Client: How does a small protein grip a surface that mixes exposed hydrocarbon, positive charges and free backbone groups? That is the problem at this site on heat shock protein HslJ from Flavobacterium croceum.

The target is: MKYSVILTIAIVQITLLSCTKKITENNNTKNSTLTEMPKTIEDVSLLNGRKFMIVEINDTPISFDSENKKDKYIVHFYEKGRFSAMAGCNTLGGSYEQGEGNTISFSKILSTMMVCEDMKAERSFSTALAKVDNFTINNNVLVLRATTKILVKLQEIK

The starting minibinder is: PPKPIVEILYVKDKDGKEHPVPARIEADDLEDVKSFFRIVLEHHPGEMYFRLNGILALFVDDEIIVLPN

Co-folded model of the target and the binder:
């Protein structure tokens, strides 16, 4: 065979011995192709099945104590674009849609109407969710943003 | 068609105790109502009593059952 084909080479065993390859490409046997690199699609659903604790809303850290416990500040992403959240005492549920380039939007948000001593964090959280249009996630830290403005910081939990 | 309007009255746990979980929501359709109810029931396990467009109903075992008034 001619150039740019296959070669790999290797197969010299069956017979006795015969022929190939190539180049410069040490043997990694491969296809392809150097035109690269297809993007993997495994990143399409980066959030599904993951839970996060809210640690900061609008640059204000959440102050946890015996009355303001961490288990009241949880966001959980489910399959089929559903999510649940608490940022205080009310339960929120709705939809999220993740698109290309780490874009995300939240919609169809429904909430219980319990009355608690401090409602400021959950109002800020609900207002922030309506504005979010993208996210970054590195290691276990999720950041929800509107353009370049950080609105919510979260840390993954198990 | 008009959107479902839901008012949650309470969740009755397996011991028969009623736990208030007030909510008044307007959802896009009944599937969104059920999806929200499943989330609420994760935090408040039991049978949910609510009004759907003013009609008393029960959500249990992923089904809505209309109740007599």
């Amino acid at each position: 065979m001619k150039y740019s084909v296959i070669l790999t080479i290797a197969i010299v065993q069956i017979t006795l011995l015969s022929c190939t390859k190539k180049i410069t490409e040490n043997n990694n046997t491969k296809n392809s192709t150097l035109t690269e690199m297809p993007k993997t699609i495994e990143d399409v659903s980066l959030l599904n099945g993951r839970k996060f604790m809210i640690v900061e809303i609008n640059d204000t850290p959440i102050s946890f104590d015996s009355e303001n416990k961490k288990d009241k500040y949880i966001v959980h992403f489910y399959e089929k674009g559903r999510f649940s959240a608490m940022a205080g005492c009310n339960t929120l549920g709705g939809s999220y849609e993740q698109g290309e380039g780490n874009t995300i939007s939240f919609s169809k948000i429904l909430s219980t109407m319990m009355v608690c001593e401090d409602m400021k964090a959950e109002r800020s959280f609900s207002t922030a969710l309506a504005k979010v249009d993208n996210f970054t996630i590195n290691n276990n830290v999720l950041v929800l943003r509107a353009t370049t403005k950080i609105l919510v910081k979260l840390q993954e939990i198990k | 068609p008009p959107k479902p309007i839901v008012e949650i009255l309470y969740v009755k746990d397996k011991d028969g105790k009623e736990h208030p979980v007030p909510a008044r929501i307007e959802a896009d359709d009944l599937e969104d109502v059920k999806s929200f109810f499943r989330i609420v029931l994760e935090h408040h396990p039991g049978e949910m009593y609510f009004r759907l467009n003013g009609i008393l109903a029960l959500f249990v075992d992923d089904e809505i059952i209309v109740l007599p008034n």

Consultant: Each kind of surface needs its own partner. The target offers Met86, Leu110 and Met114 for packing, Arg82 and Lys108 for charge pairing, and loop backbone for hydrogen bonds. Every residue we discuss below position 70 is the binder's, and the rest are the target's. All structures and binding effects here come from computation, not experiment.

Client: What does P22D do? This loop proline lies against the target's Met114 and shares a backbone hydrogen bond with Met113.

Consultant: It is predicted to be strongly deleterious, with no reliable complex emerging. Proline probably stiffens the loop and gives methionine a nonpolar partner; aspartate does neither.

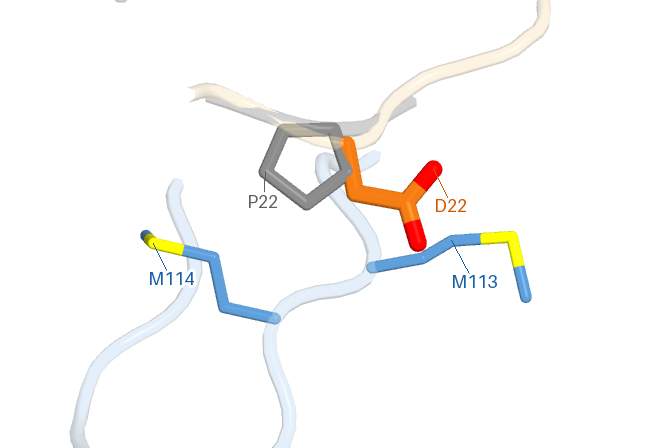
P22D beside Met113 and Met114, with the old side chain gray, the new one orange and target residues blue. In every panel, a dashed line is a polar contact in that particular model; the text goes by what most predictions agree on, which may be fewer bonds.

Client: And F36Y, in the first helix? Phe36 rests on the target's Leu110 and Ser111.

Consultant: Predicted binding is greatly reduced, and the mutant cannot be placed with confidence. The added hydroxyl may lack room or a polar partner.

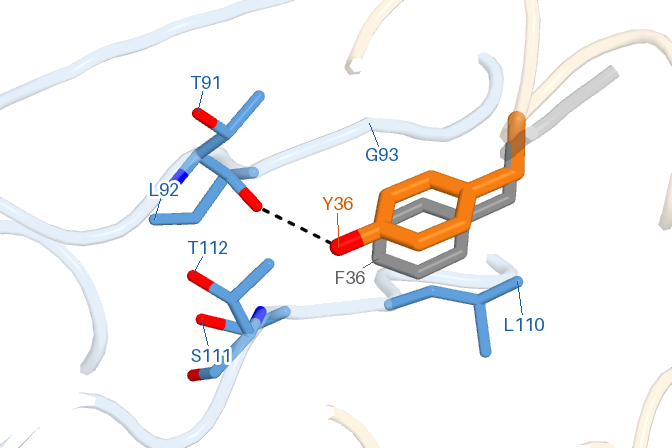
F36Y among target residues including Leu92, Leu110 and Ser111.

Client: How about H43R? His43, on that helix, touches the target's Met86.

Consultant: The predicted effect is positive, so this becomes the working design. Arg43 still meets Met86. Its long, flexible chain may fit the methionine better, though no new contact explains the gain.

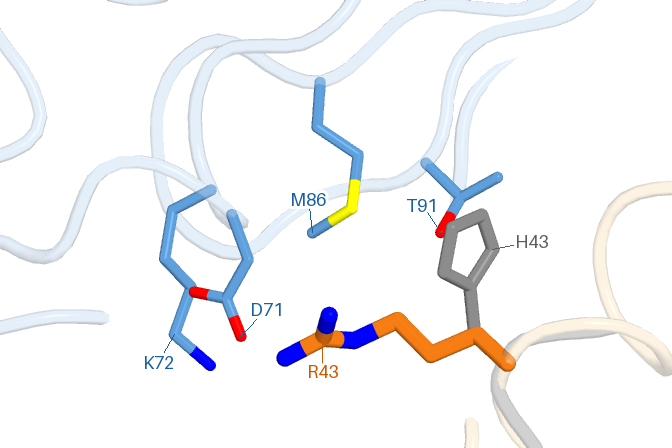
H43R near Asp71, Lys72 and Met86, with the old binder laid onto the new pose.

Client: What of I25H, D32P and F36S together? Ile25 and Phe36 both contact Leu110, Phe36 also meets Ser111, and Asp32 grazes Arg82, Lys108 and Leu110.

Consultant: This mutant is predicted to bind far worse, with no dependable arrangement. Lost cover over Leu110 or a proline in the helix could be responsible; we cannot separate them.

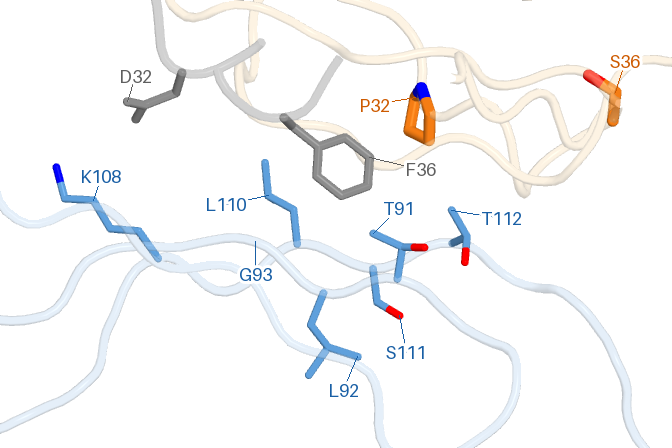
F36S and D32P near Lys108, Leu110 and Ser111, with the mutant laid onto the earlier pose.

Client: And P4I, A23I and R43V? Pro4 has no lasting target contact, Ala23 sits against Thr112, and Arg43 against Met86.

Consultant: The predicted effect is strongly negative, again without a trustworthy complex. Isoleucine may crowd the target loop, or valine fall short of Met86, but neither is tested alone.

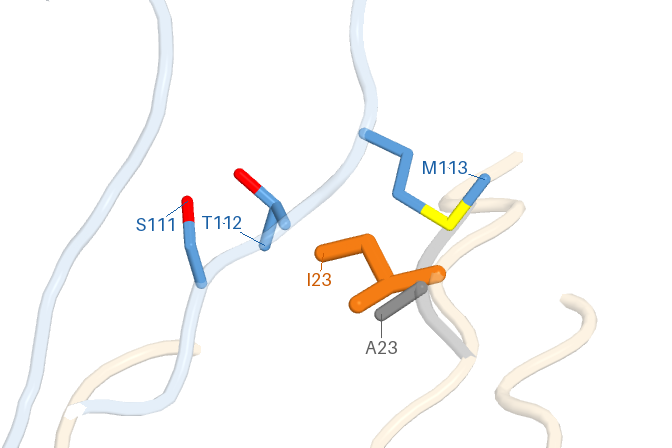
A23I beside Ser111, Thr112 and Met113, with the mutant laid onto the earlier pose.

Client: What about D32S by itself? Asp32 only brushes Arg82, Lys108 and Leu110.

Consultant: Predicted binding is reduced. Ser32 keeps just a faint touch on Leu110. A negative charge near those basic residues probably helps even without close contact.

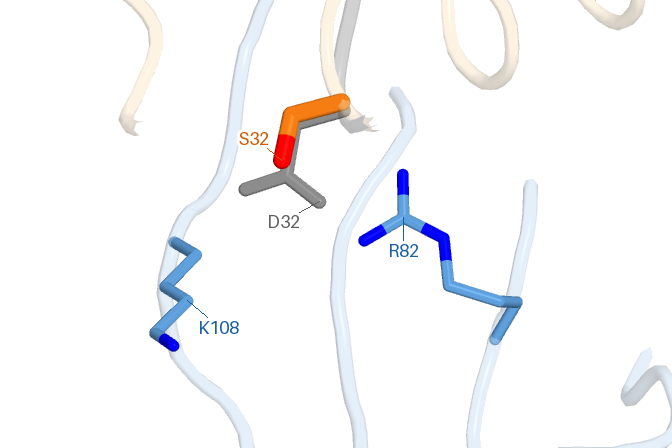
D32S near Arg82 and Lys108.

Client: And E26R? Glu26, on the third strand, skims the target's Leu110.

Consultant: It is predicted to be deleterious. Arg26 makes no lasting contact, and the binder's Asp28 loses its salt bridge to Lys108, suggesting an indirect effect.

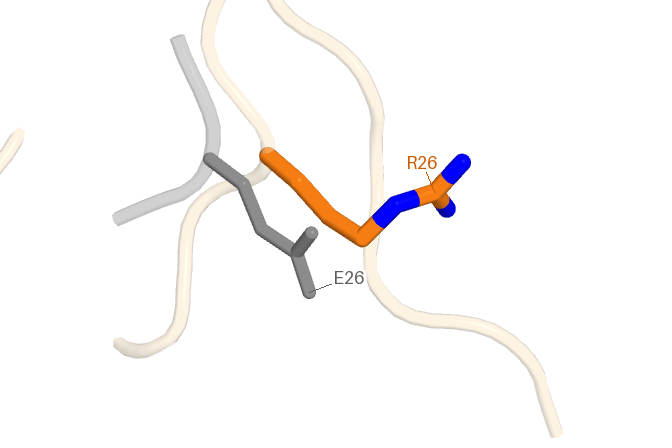
E26R, with no target residue close enough to be drawn.

Client: What if that same glutamate by Leu110 undergoes E26D?

Consultant: This too is predicted to bind worse. Asp26 is out of steady contact, although Phe36 gains Leu92 and Thr112. Charge alone cannot explain both mutants; glutamate may combine the preferred length and charge.

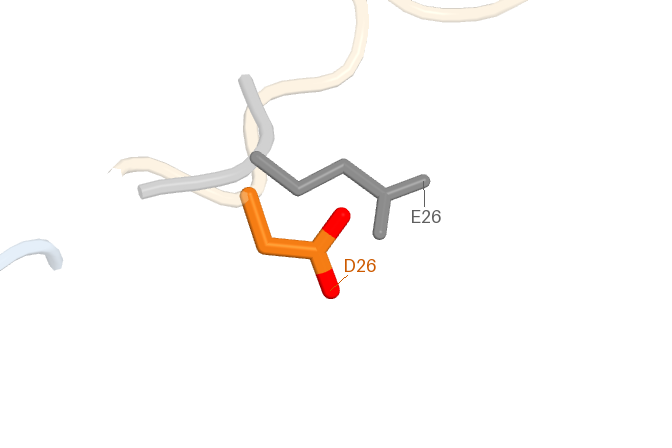
E26D, with no target residue in drawing range.

Client: How do I25Q, K34L and S35N fare? Ile25 lies on Leu110, Lys34 has no regular partner on the target, and Ser35 hydrogen-bonds to Arg82.

Consultant: Predicted binding is improved, and all three enter the working design. Gln25 keeps Leu110 and hydrogen-bonds to the Ser111 backbone. Asn35 now leans on Arg82, while Leu34 stays clear. The binder resettles, bringing Ala27 to Leu110 and Phe36 to Thr112, but losing Ala23's packing on Thr112 and the Asp28 salt bridge. Glutamine's ability to pack and hydrogen-bond may help, though the credit belongs to the group.

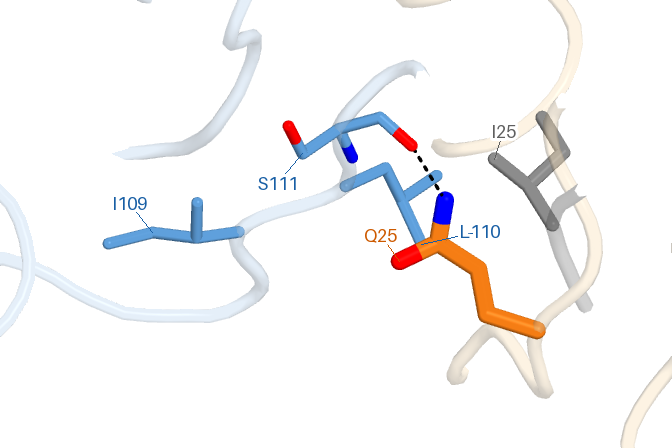
I25Q beside Ile109, Leu110 and Ser111.

Client: And D32W? Asp32 now lies against the target's Lys108.

Consultant: It is predicted to be strongly deleterious. Trp32 spreads over Arg82, Gly94, Ser95, Lys108 and Leu110, but the binder moves. Pro22 loses Met114, Gln25 its backbone bond, and Ala27 its hold on Leu110. The bulky ring apparently displaces useful contacts while also removing the charge.

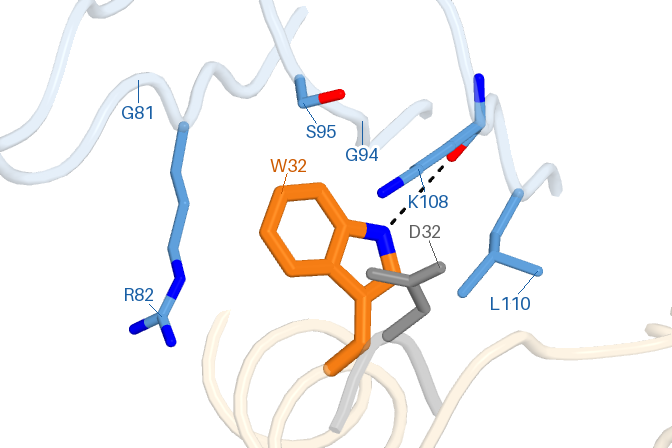
D32W among target residues including Arg82, Lys108 and Leu110.

Client: What about D28S, V40I and L67A? Asp28 touches Lys108, Val40 just reaches Thr91 and Thr112, and Leu67 has no consistent target contact.

Consultant: The predicted effect is negative. The binder repositions, with Ser28 still at Lys108, Ile40 against Thr112 and Ala67 uninvolved. Losing a charge near the lysine is one possible cause.

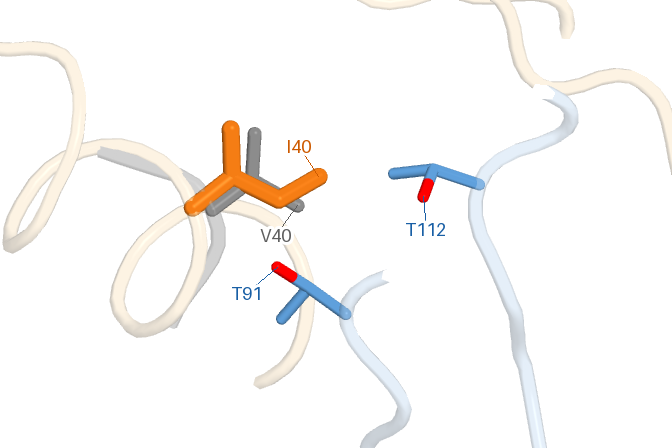
V40I beside Thr91 and Thr112.

Client: And P22L, E31D and P68V? Pro22 holds Met113 and Met114; neither Glu31 nor Pro68 steadily meets the target.

Consultant: The mutant is predicted to bind worse. In an altered placement, Leu22 keeps the backbone bond but loses Met114, Asp31 grazes Arg82, and Val68 stays clear. That fits a preference for proline, without isolating it.

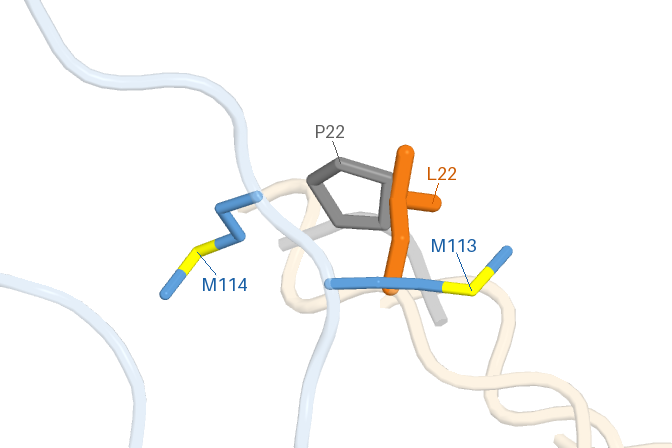
P22L beside Met113 and Met114.

Client: What does I39E do? Ile39, in the helix, rests against the target's Ser84.

Consultant: Predicted binding is reduced. Glu39 touches Tyr78 and Ser84 and forms a salt bridge with Arg82. But the binder shifts, and despite gains elsewhere along the helix, Ala27 leaves Leu110 and Phe36 leaves Thr112. The ion pair seems not to repay that loss and the cost of taking a charge out of water.

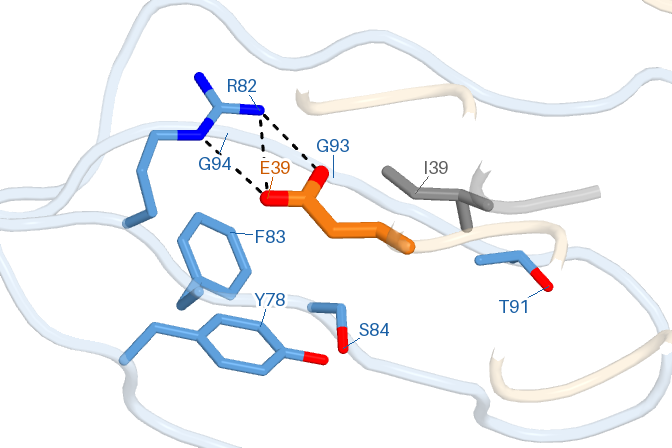
I39E among target residues including Tyr78, Arg82 and Ser84.

Client: And V21K, R24W and H44M? Val21 contacts Thr112, Arg24 brushes Met113, and His44 brushes Met114.

Consultant: The predicted effect is strongly negative. The binder sits differently: Lys21 only skims Thr112 and Met114, Trp24 hardly meets Met113, and Met44 disengages. Looser packing along this loop may be the cause, with no single mutation singled out.

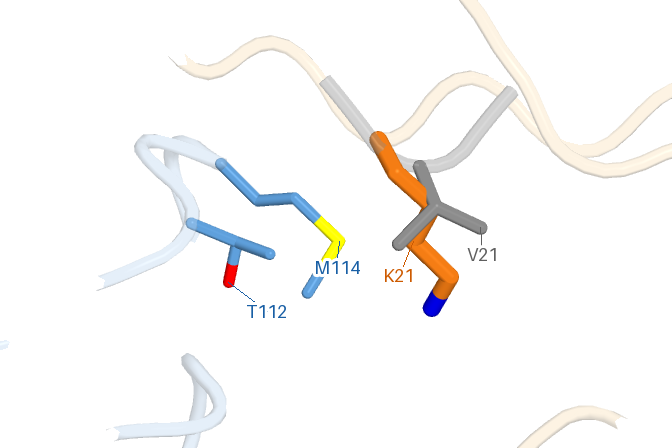
V21K near Thr112 and Met114.

Client: How about A23S? Ala23 lightly touches the target's Ser111, Thr112 and Met113.

Consultant: It is predicted to be beneficial and joins the working design. Ser23 hydrogen-bonds to the Ser111 backbone, and as the binder adjusts, Gln25 gains Met113. Serine probably supplies a polar partner while remaining small enough to fit.

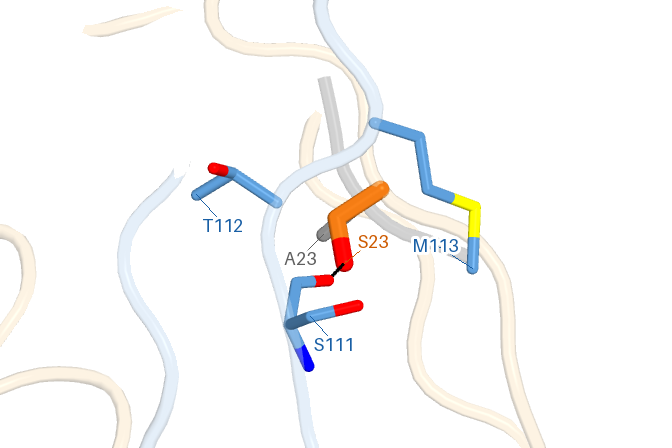
A23S beside Ser111, Thr112 and Met113.

Client: And V21I, where valine lies against Thr112?

Consultant: It is predicted to be neutral, so Val21 stays. Ile21 makes the same contact, and its extra carbon seems to add nothing.

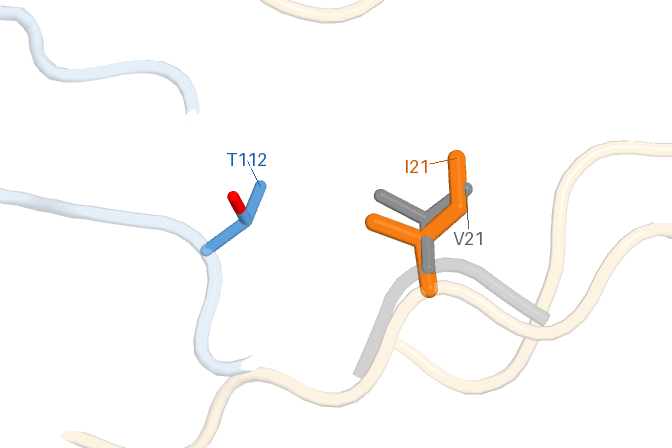
V21I beside Thr112, with the old binder laid onto the new pose.

Client: Which design comes out best overall?

Consultant: The one carrying A23S, I25Q, K34L, S35N and H43R. It is predicted to bind far better than the start, with a confidently modelled interface.

Its sequence is: PPKPIVEILYVKDKDGKEHPVPSRQEADDLEDVLNFFRIVLERHPGEMYFRLNGILALFVDDEIIVLPN

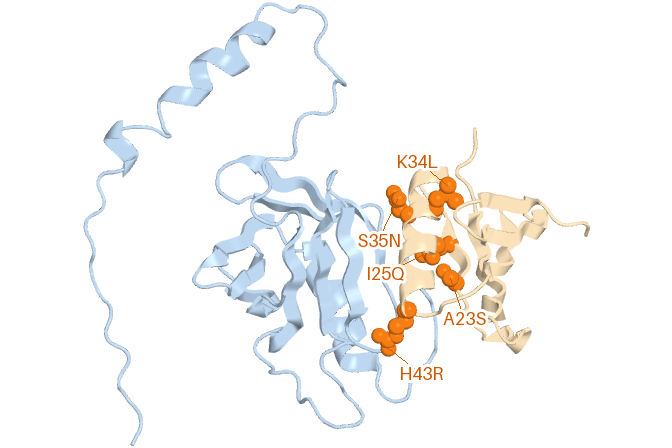
The whole final complex, with the target pale blue, the binder pale orange and side chains that differ from the start as orange spheres.

Client: So what does this target want from a binder?

Consultant: The predictions favor a close fit along its loop from Leu110 to Met114. On the binder, that means a branched nonpolar residue at 21, proline at 22, and neutral hydrogen-bonding side chains at 23 and 25 facing the Ser111 backbone. From the helix, they favor Phe36 over Leu110 to Thr112, nonpolar Ile39 against Ser84, and Arg43 on Met86, even with the target's like-charged Lys72 nearby. They also favor keeping Glu26 and the acidic residues near Lys108, most clearly Asp32.

They argue against aspartate at 22, a hydroxyl on the ring at 36, bulk at 32 and a negative charge at 39. New contacts appear to be a poor trade when they pull the binder away from that loop.